# Editing a nanobody against a Chryseobacterium protein

The target is a cyclic nucleotide-binding domain-containing protein from Chryseobacterium.

Target sequence: METLIKSILQHVPLSPEEIAACKSFWTEKILEKGDFLLRNGEVCRYDSYIISGVVKAFCINEENGNEEILFLAIDHWWATDIASFSKQKPSIYNIQAVEKTKLLQISHQSFQKMLREKLIWFNRIYFFS

Starting nanobody, numbered sequentially rather than by an antibody scheme: QVQLQESGGGLVQPGGSLRLSCAASGRTVSTDPVSWFRQAPGKEREFVAVANWPRGITFYADSVQGRFTVSRDDAKNTVYLQMNSLKPEDTAVYYCAIDVQDPGGINYYYWGQGTQVTVSS

Predicted complex (target, then binder):
């Protein structure tokens, strides 16, 4: 939680009250090795931040059926298909835990509520997309 | 600025071995994931390997599994690709890359310039 809040504060100042409200929107998720956070064709419904662990992002090469690794995401990285999350459209790749991984997540619905109710957040998805 | 320089490519017979080097500056290879890709003439660039040493993680493409090994030398800020039992199908330009994520969660690579590997009799 503290690492996520520090990351947000680097982009936008928050009061103590805003920090407390921010924390309340995030829920913990544990992935065991081999668990899928996101499958190709699913809509990415969560914005996910890695507290500890490793996930792989990959697609299936249609010509040979092999996994094509796009990237690994490690501690303190985001594990979100940003295009799928922002547009609520099916993802074109997979995200799978390669070891036990602890995440903080916010649902798309909660994220939209946070923005519309004037909780003062830096919206990283619109700024960096 | 981040710079990557591959070396160690060349002409080798089938069944032979080569070791590629990727010397990095402007960013350490000890913490970020480091990848190898290759591109044969007329084909798309394809994944070869990725490693992240703090996590003890390596992945290899199926076509190279058991033949290729990624290693590093932290003192030289250099990554290696040991290629054994080389086949004509391994002929390509090989690229190293450092995997990064910006503060907004966008993933991208710092790319090297590439080194040619040719496997033929």
């Amino acid at each position: 939680m503290e690492t996520l809040i520090k990351s947000i504060l680097q982009h936008v100042p928050l009061s103590p009250e805003e920090i407390a409200a921010c924390k309340s929107f995030w829920t913990e998720k544990i992935l065991e090795k081999g668990d899928f956070l996101l499958r190709n064709g699913e809509v990415c419904r969560y914005d996910s931040y890695i507290i500890s662990g490793v996930v792989k992002a990959f697609c299936i090469n249609e010509e040979n059926g092999n996994e094509e690794i796009l990237f690994l995401a490690i501690d303190h990285w985001w594990a979100t298909d940003i295009a799928s999350f922002s547009k609520q459209k099916p993802s074109i790749y997979n995200i799978q835990a390669v070891e036990k991984t602890k995440l903080l997540q916010i649902s798309h619905q909660s994220f939209q509520k946070m923005l519309r109710e004037k909780l003062i957040w830096f919206n990283r998805i619109y700024f960096f997309s | 600025q981040v710079q990557l320089q591959e070396s160690g490519g060349g002409l080798v017979q089938p069944g032979g071995s080569l070791r590629l080097s990727c010397a990095a500056s402007g960013r350490t290879v000890s913490t970020d994931p480091v990848s190898w890709f290759r591109q044969a003439p007329g084909k798309e660039r394809e994944f070869v390997a990725v490693a992240n040493w703090p996590r003890g993680i390596t992945f290899y493409a199926d076509s190279v599994q058991g033949r290729f090994t990624v290693s590093r030398d932290d003192a030289k800020n250099t990554v290696y690709l040991q290629m054994n039992s080389l086949k004509p199908e391994d002929t390509a330009v090989y690229y190293c890359a450092i995997d990064v994520q910006d503060p907004g969660g966008i993933n991208y690579y710092y790319w090297g310039q590439g080194t040619q590997v040719t496997v033929s009799s």

Every structure and every verdict on binding here comes from a computed prediction, not a measurement.

## 1. I106E + N107L

Both edits lie in the binder's CDR3 loop, where Ile106 rests against target Ile82 and Phe128, and Asn107 against target Phe71. The variant ranks worse than the starting design and is dropped.

Glu106 keeps the contact with Ile82 but loses Phe128, while Leu107 touches target Trp77 as well as Phe71. Placing a carboxylate beside hydrophobic side chains may cost more than the leucine adds, though the two effects cannot be separated.

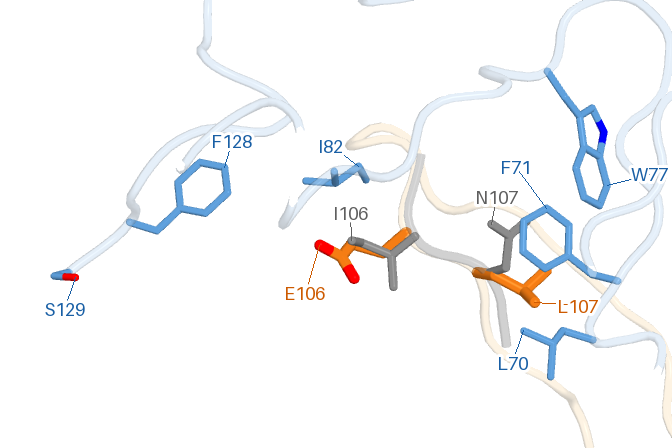
I106E + N107L, with old side chains in gray, new ones in orange, and target residues including Phe71, Trp77, Ile82 and Phe128 in blue. The close-ups each come from a single predicted structure, whose polar contacts are dashed; the text counts only contacts that most of the models share.

## 2. R55F + N107R

In CDR2, Arg55 forms salt bridges with target Asp75 and Glu99 and lies against Gly53 and Val54. Binder Asn107 touches target Phe71. Computed binding goes down sharply, so the starting design stays.

The variant cannot be placed reliably on the target, leaving its contacts unknown. Phenylalanine has no charge to pair with the acids, a plausible cause, but Arg107 may contribute.

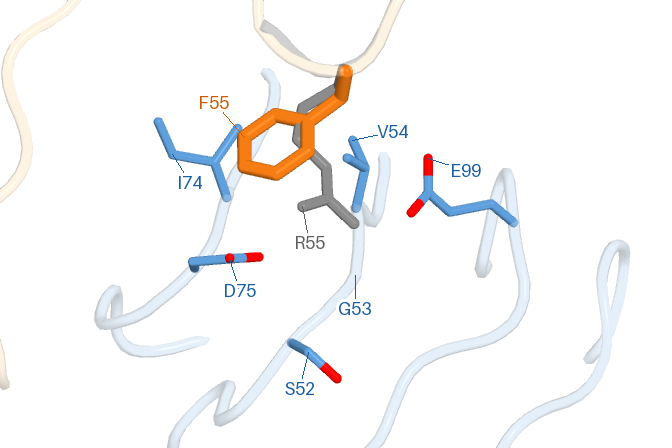
R55F, laid onto the earlier design's pose, near target Gly53, Val54, Asp75 and Glu99.

## 3. V100I + N107G

Within CDR3, Val100 only grazes target Trp77, and Asn107 meets target Phe71. The pair is predicted to destabilize the complex greatly and is not kept.

No trustworthy bound structure emerges. Glycine removes the side chain that meets Phe71 and may loosen the loop, although the larger isoleucine could also be responsible.

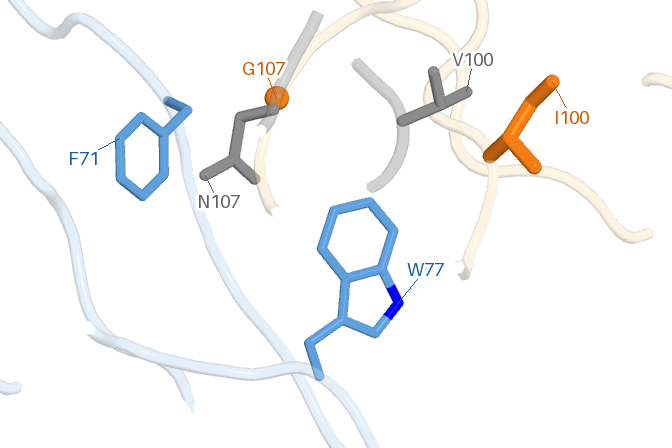
V100I + N107G beside target Phe71 and Trp77.

## 4. G104S + G105L

The backbone of CDR3 Gly104 hydrogen-bonds to target Arg124, while Gly105 brushes target Trp78, Ile82 and Arg124. Predicted binding is much reduced, and both glycines stay.

The model settles on no dependable arrangement. Glycine allows tight turns and close approaches that other residues resist, and this loop may need that freedom at one or both positions.

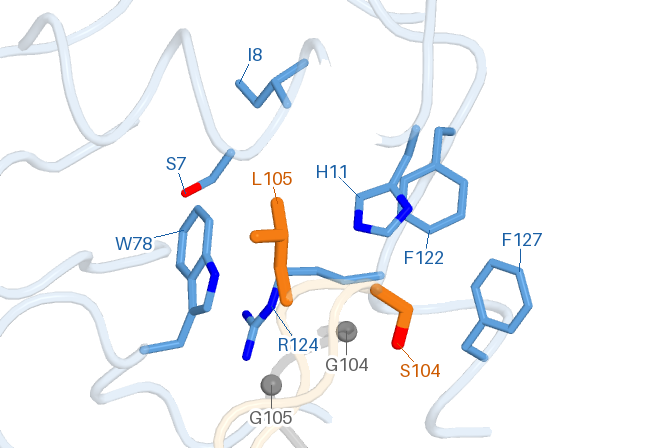
G104S + G105L with target His11, Trp78, Arg124 and Phe127.

## 5. P33I + I106R

Pro33 in CDR1 sits on a hydrophobic patch formed by target Leu72, Ile74 and Trp77. In CDR3, Ile106 contacts target Ile82 and Phe128. Computed binding goes up, making this the best design so far, and both edits carry forward.

Ile33 covers the same patch. Arg106 lies against target Ile82 and Ser129 and hydrogen-bonds to the backbone of Ile125. Elsewhere, binder Asp99 gains contact with target Trp77 and a hydrogen bond to the Leu72 backbone, and binder Phe59 trades target Lys56 for Ile69. Isoleucine may fill the patch better than proline, or arginine's hydrogen bond may help; neither edit can be credited alone.

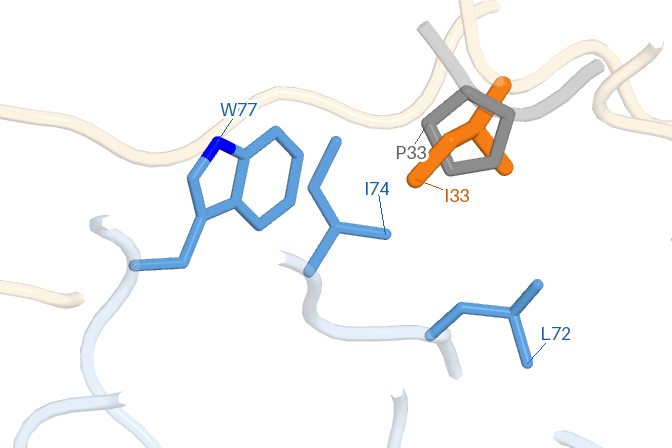
P33I against target Leu72, Ile74 and Trp77.

## 6. N107H

This edit replaces CDR3 Asn107, which leans on target Phe71. Predicted binding is essentially unchanged, and the best design so far keeps asparagine.

His107 holds Phe71 and reaches target Trp77, while binder Asp99 loses its own contact with Trp77. The gain and the loss may cancel. Evidently the model does not strictly require asparagine here.

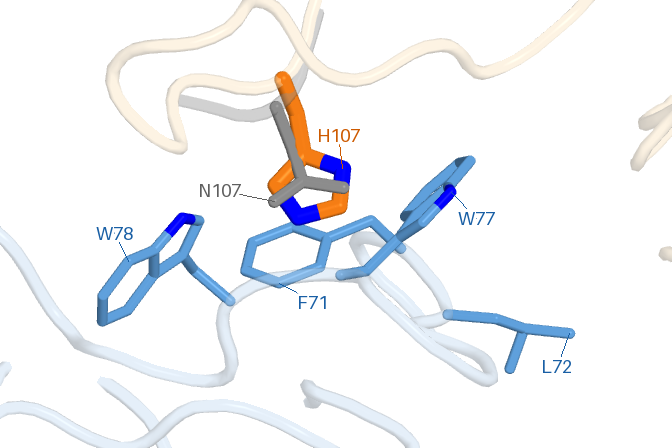
N107H among target Phe71, Leu72, Trp77 and Trp78.

## 7. R55S + F59K

In CDR2, Arg55 pairs with target Asp75 and Glu99 and touches Val54, while Phe59 rests on target Ile69 and Val98. The variant ranks worse and is set aside.

The binder shifts on the target. Ser55 barely reaches target His76, and Lys59 takes over the salt bridges. Framework residues Phe37 and Glu44 gain contacts, but binder Ile33 loses target Leu72, and binder Phe47 loses its backbone hydrogen bond to target Glu68. The acidic site seems to attract the relocated positive charge, perhaps at the expense of hydrophobic packing elsewhere.

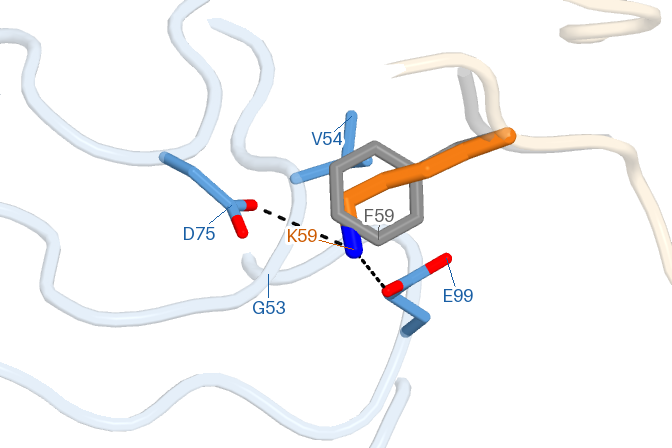
F59K, with the old binder laid onto the new pose, near target Gly53, Val54, Asp75 and Glu99.

## 8. R106E + N107L

CDR3 Arg106 touches target Ile82 and Ser129 and hydrogen-bonds to the Ile125 backbone. Its neighbor Asn107 touches target Phe71. Predicted binding is reduced by a wide margin, so neither edit is retained.

Glu106 contacts target Phe128 instead, and Leu107 spans target Phe71 and Trp77. Binder Phe59 loses target Ile69, and binder Phe47 loses its hydrogen bond to target Glu68. Glutamate cannot donate the hydrogen bond that arginine does, which may explain part of the drop. As in variant 1, however, it arrives together with Leu107.

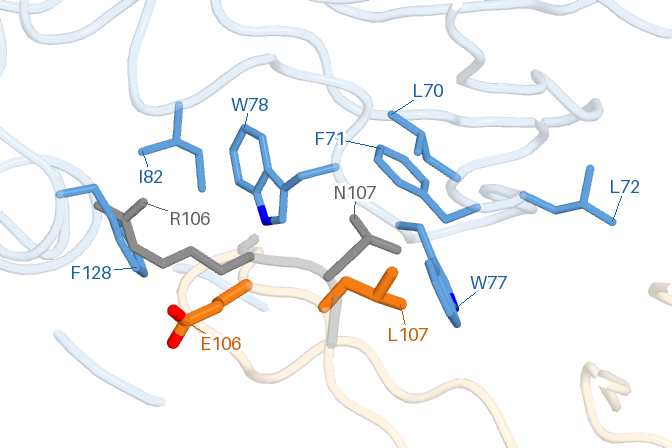
R106E + N107L with target Phe71, Trp77, Ile82 and Phe128.

## 9. V50Y + D102W

Val50 in CDR2 sits against target Leu72, and Asp102 in CDR3 skims target Phe128. This variant ranks far worse than the best design so far and is discarded.

Its placement is too uncertain to read contacts from. Both edits add large rings, and tyrosine may not fit where valine meets Leu72, but the tryptophan cannot be ruled out.

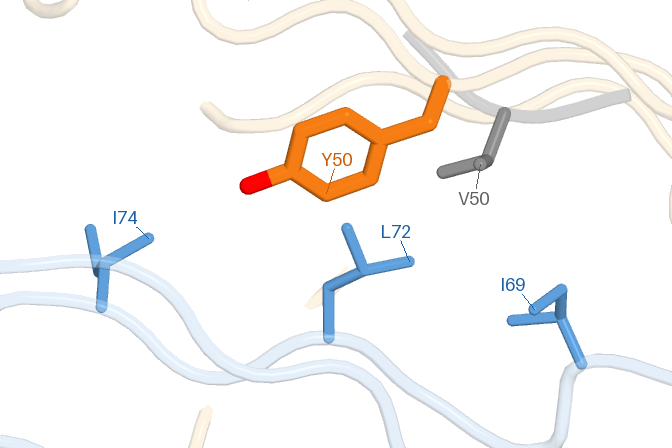
V50Y near target Ile69, Leu72 and Ile74.

## 10. Q101T

Gln101 in CDR3 lies along target Trp77 and Trp78 and hydrogen-bonds to the Trp78 backbone. This edit alone is predicted to destabilize the complex severely, so glutamine stays.

No reliable complex is obtained. Threonine is polar too, but it is shorter and branches near the backbone, so it probably cannot reproduce glutamine's combination of packing and hydrogen bonding.

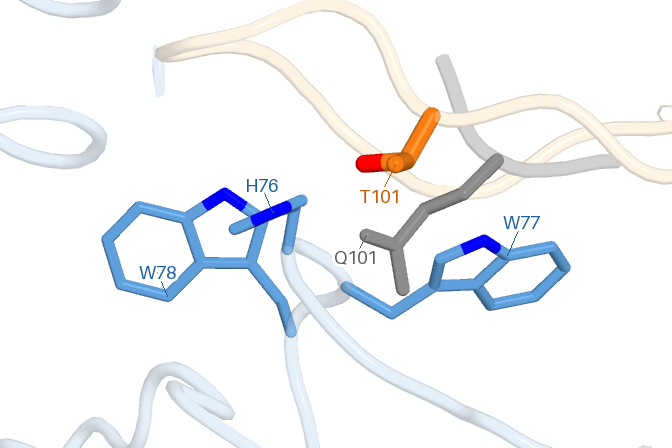
Q101T beside target His76, Trp77 and Trp78.

## 11. I33N + D99L

CDR1 Ile33 covers target Leu72, Ile74 and Trp77. CDR3 Asp99 touches target Phe71 and Trp77 and hydrogen-bonds to the Leu72 backbone. Computed binding goes down, and the pair is not adopted.

Asn33 makes its own hydrogen bond to that backbone but gives up the hydrophobic packing. Leu99 keeps Phe71 and Trp77 without aspartate's hydrogen bond. Uncovering the patch under position 33 is a likely cost, though this variant does not isolate it.

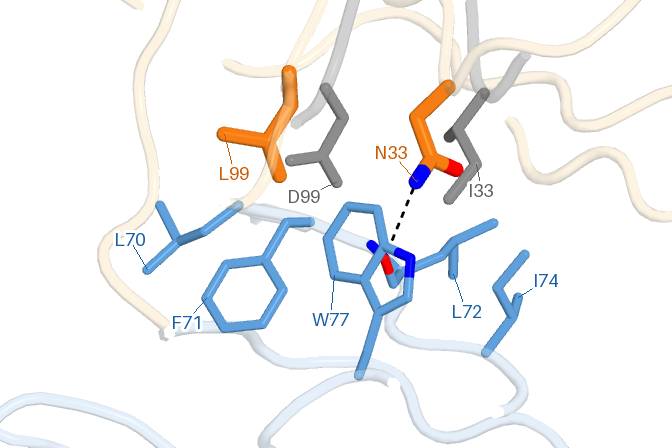
I33N + D99L with target Phe71, Leu72, Ile74 and Trp77.

## 12. R55P + F59W

CDR2 Arg55 touches target Val54 and bridges to Asp75 and Glu99, while binder Phe59 contacts target Ile69 and Val98. The variant ranks far worse and goes no further.

The prediction leaves the binding mode unresolved. Proline removes the positive charge and restricts the backbone, and tryptophan needs more room than phenylalanine. Either could upset the fit of CDR2.

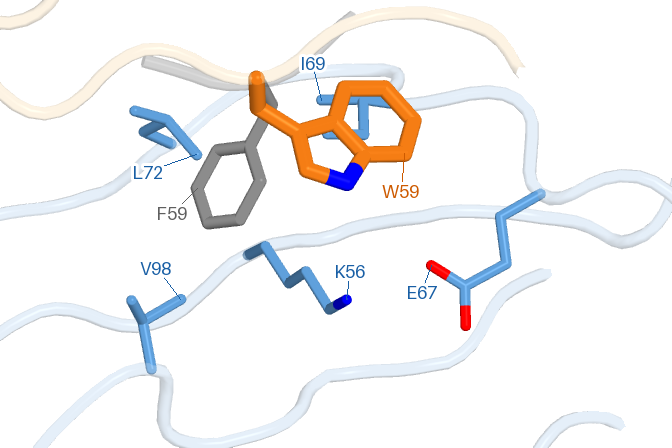
F59W, laid onto the earlier design's pose, near target Lys56, Ile69, Leu72 and Val98.

## 13. R55Q + D99T

Binder Arg55 supplies the salt bridges to target Asp75 and Glu99. Binder Asp99 meets target Phe71, Trp77 and the Leu72 backbone. Computed binding goes down steeply, leaving the best design so far in place.

There is no credible structure to inspect. Glutamine is long and polar but neutral, so the result fits a need for positive charge at position 55. The threonine's share is unknown.

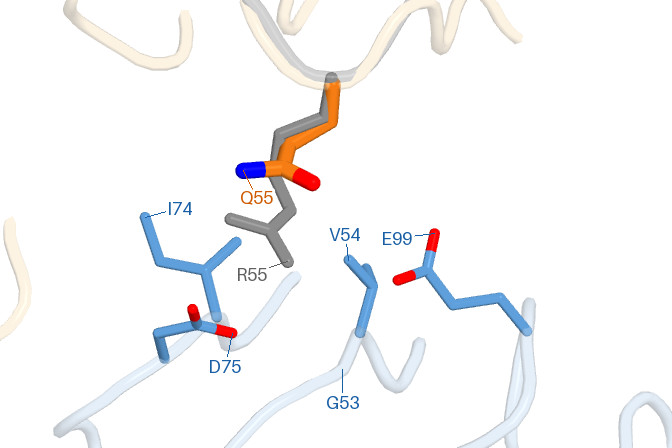
R55Q, laid onto the earlier design's pose, with target Val54, Ile74, Asp75 and Glu99.

## 14. V50L + N107G

CDR2 Val50 touches target Leu72, and CDR3 Asn107 touches the adjacent target residue, Phe71. Predicted binding is greatly reduced, and both edits are dropped.

Contacts cannot be assigned with confidence. Variant 3 also contains N107G and fares similarly, which casts suspicion on the glycine, but leucine might also crowd Leu72.

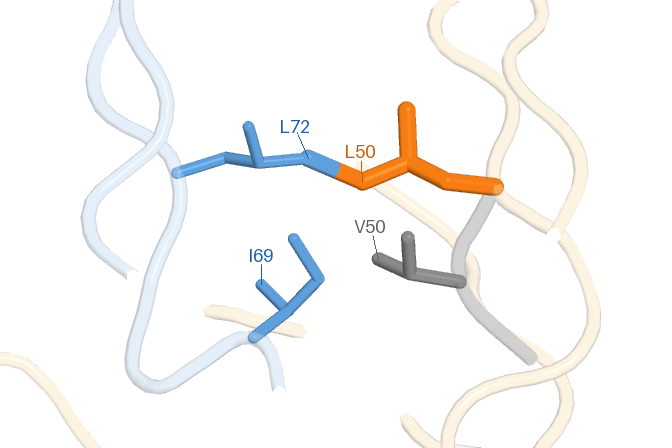
V50L next to target Ile69 and Leu72.

## 15. Q101W

CDR3 Gln101 rests on target Trp77 and Trp78, with a hydrogen bond to the latter's backbone. With tryptophan in its place the design ranks far worse, so the edit is rejected.

The model finds no convincing way to dock it. Aromatic neighbors do not guarantee room for another ring. Since both a smaller and a larger replacement fare badly, glutamine's particular reach and amide group probably matter.

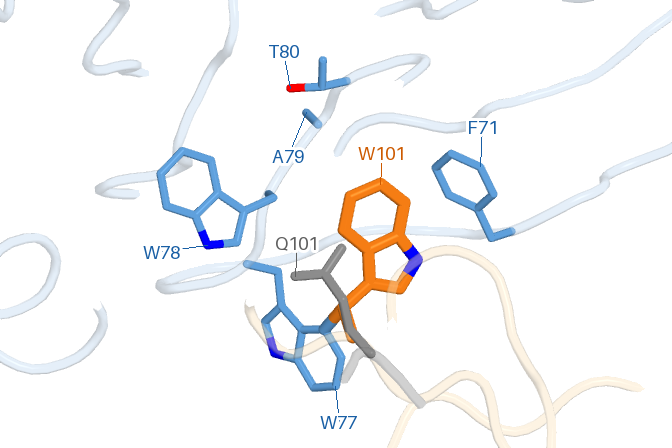
Q101W among target Phe71, Trp77, Trp78, Ala79 and Thr80.

## 16. R55K

Arg55 in CDR2 lies against target Val54 and pairs with Asp75 and Glu99. The edit is predicted to stabilize the complex, and it joins P33I + I106R in the best design so far.

Lys55 preserves the salt bridges and the Val54 contact, and also touches target Ile74. Here the gain belongs to a single edit. Lysine's slimmer tip may fit the site more easily while supplying the same charge.

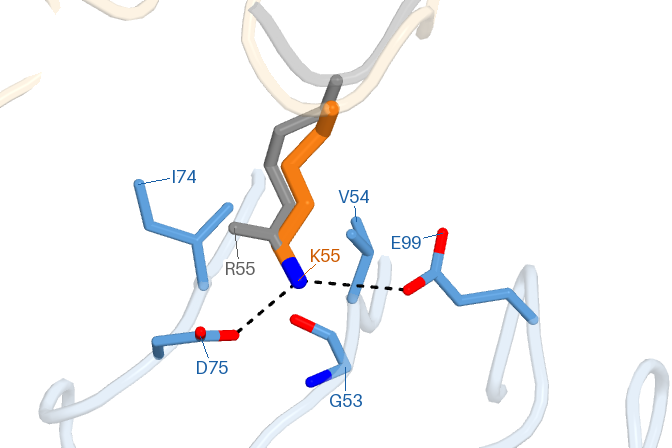
R55K with target Val54, Ile74, Asp75 and Glu99.

## 17. R106T + N107K

In the best design so far, CDR3 Arg106 now only brushes target Ile82, Phe128 and Ser129, while Asn107 still meets target Phe71. Predicted binding is reduced, and the variant is not kept.

Thr106 grazes Phe128, and Lys107 stays on Phe71. Binder Phe59 gains target Lys56, but binder Lys55 loses target Ile74, and binder Phe47 loses its hydrogen bond to target Glu68. Little changes at the edited positions, and the contacts do not clearly explain the decline.

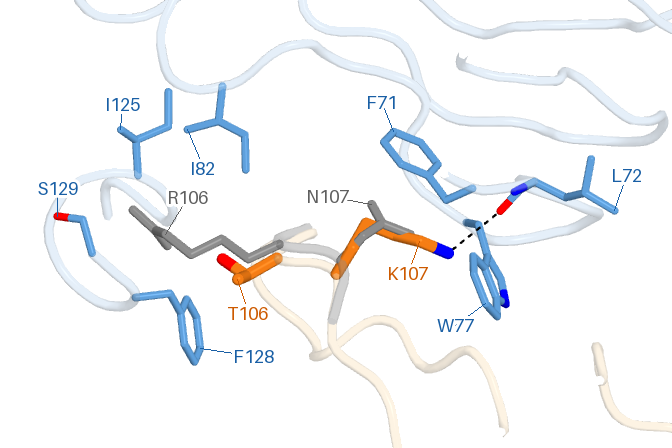
R106T + N107K near target Phe71, Ile82, Phe128 and Ser129.

## 18. N52L + D99L

Asn52 in CDR2 lightly touches target Ile74. Asp99 in CDR3 contacts target Phe71 and Trp77 and hydrogen-bonds to the Leu72 backbone. Predicted binding is improved, and both edits are kept.

Leu52 only skims target Val54 and Ile74, whereas Leu99 nestles against Phe71, Leu72 and Trp77. Binder Ile57 gains target Val98, binder Lys55 trades packing on target Ile74 for Glu99, and binder Phe47 loses its hydrogen bond to target Glu68.

Replacing a charge beside hydrophobic residues with leucine plausibly outweighs the lost hydrogen bonds, though Leu52 may contribute. D99L also appears in variant 11, which suggests that I33N is the liability there.

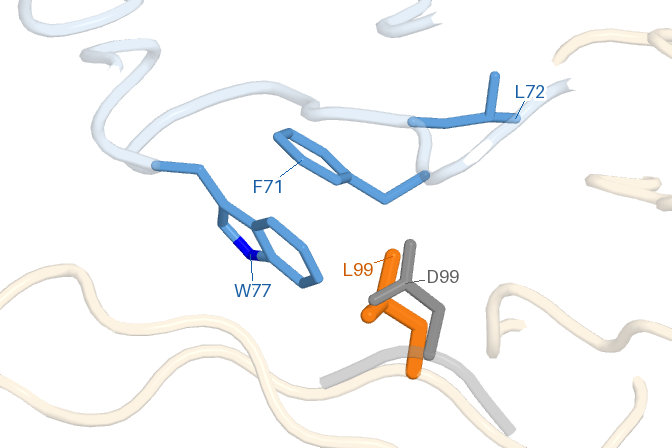
D99L against target Phe71, Leu72 and Trp77.

## The resulting design

The overall best design carries P33I + N52L + R55K + D99L + I106R. It ranks far better than the start, and its interface is predicted with confidence.

Final sequence: QVQLQESGGGLVQPGGSLRLSCAASGRTVSTDIVSWFRQAPGKEREFVAVALWPKGITFYADSVQGRFTVSRDDAKNTVYLQMNSLKPEDTAVYYCAILVQDPGGRNYYYWGQGTQVTVSS

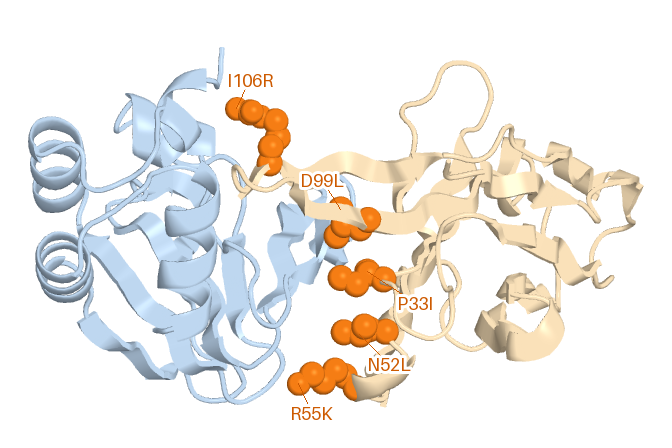
The whole final complex, with the target in pale blue, the binder in pale orange, and side chains that differ from the start as orange spheres.

## What this target wants from a binder

The predictions favor aliphatic side chains over the target's hydrophobic surface of Phe71, Leu72, Ile74 and Trp77. Binder Ile33, Val50 and Leu99 provide them, while binder Phe47, Ile57 and Phe59 extend the packing toward target Ile69 and Val98.

They also favor a positive charge at binder position 55, facing target Asp75 and Glu99, with lysine ahead of arginine. In CDR3, they favor keeping Gln101 on target Trp77 and Trp78, along with the glycine pair at 104 and 105. Binder Tyr109, never edited, hydrogen-bonds to the backbone of target Leu70. Position 107 accepts asparagine or histidine against target Phe71. Binder Arg106 is carried along, but its own value is uncertain.

The predictions argue most directly against replacing Gln101 with threonine or tryptophan. On the weaker evidence of paired edits, they also discourage a neutral residue at binder position 55, asparagine at 33, larger side chains at 50, lysine or tryptophan at 59, glutamate at 106, and glycine, leucine, lysine or arginine at 107.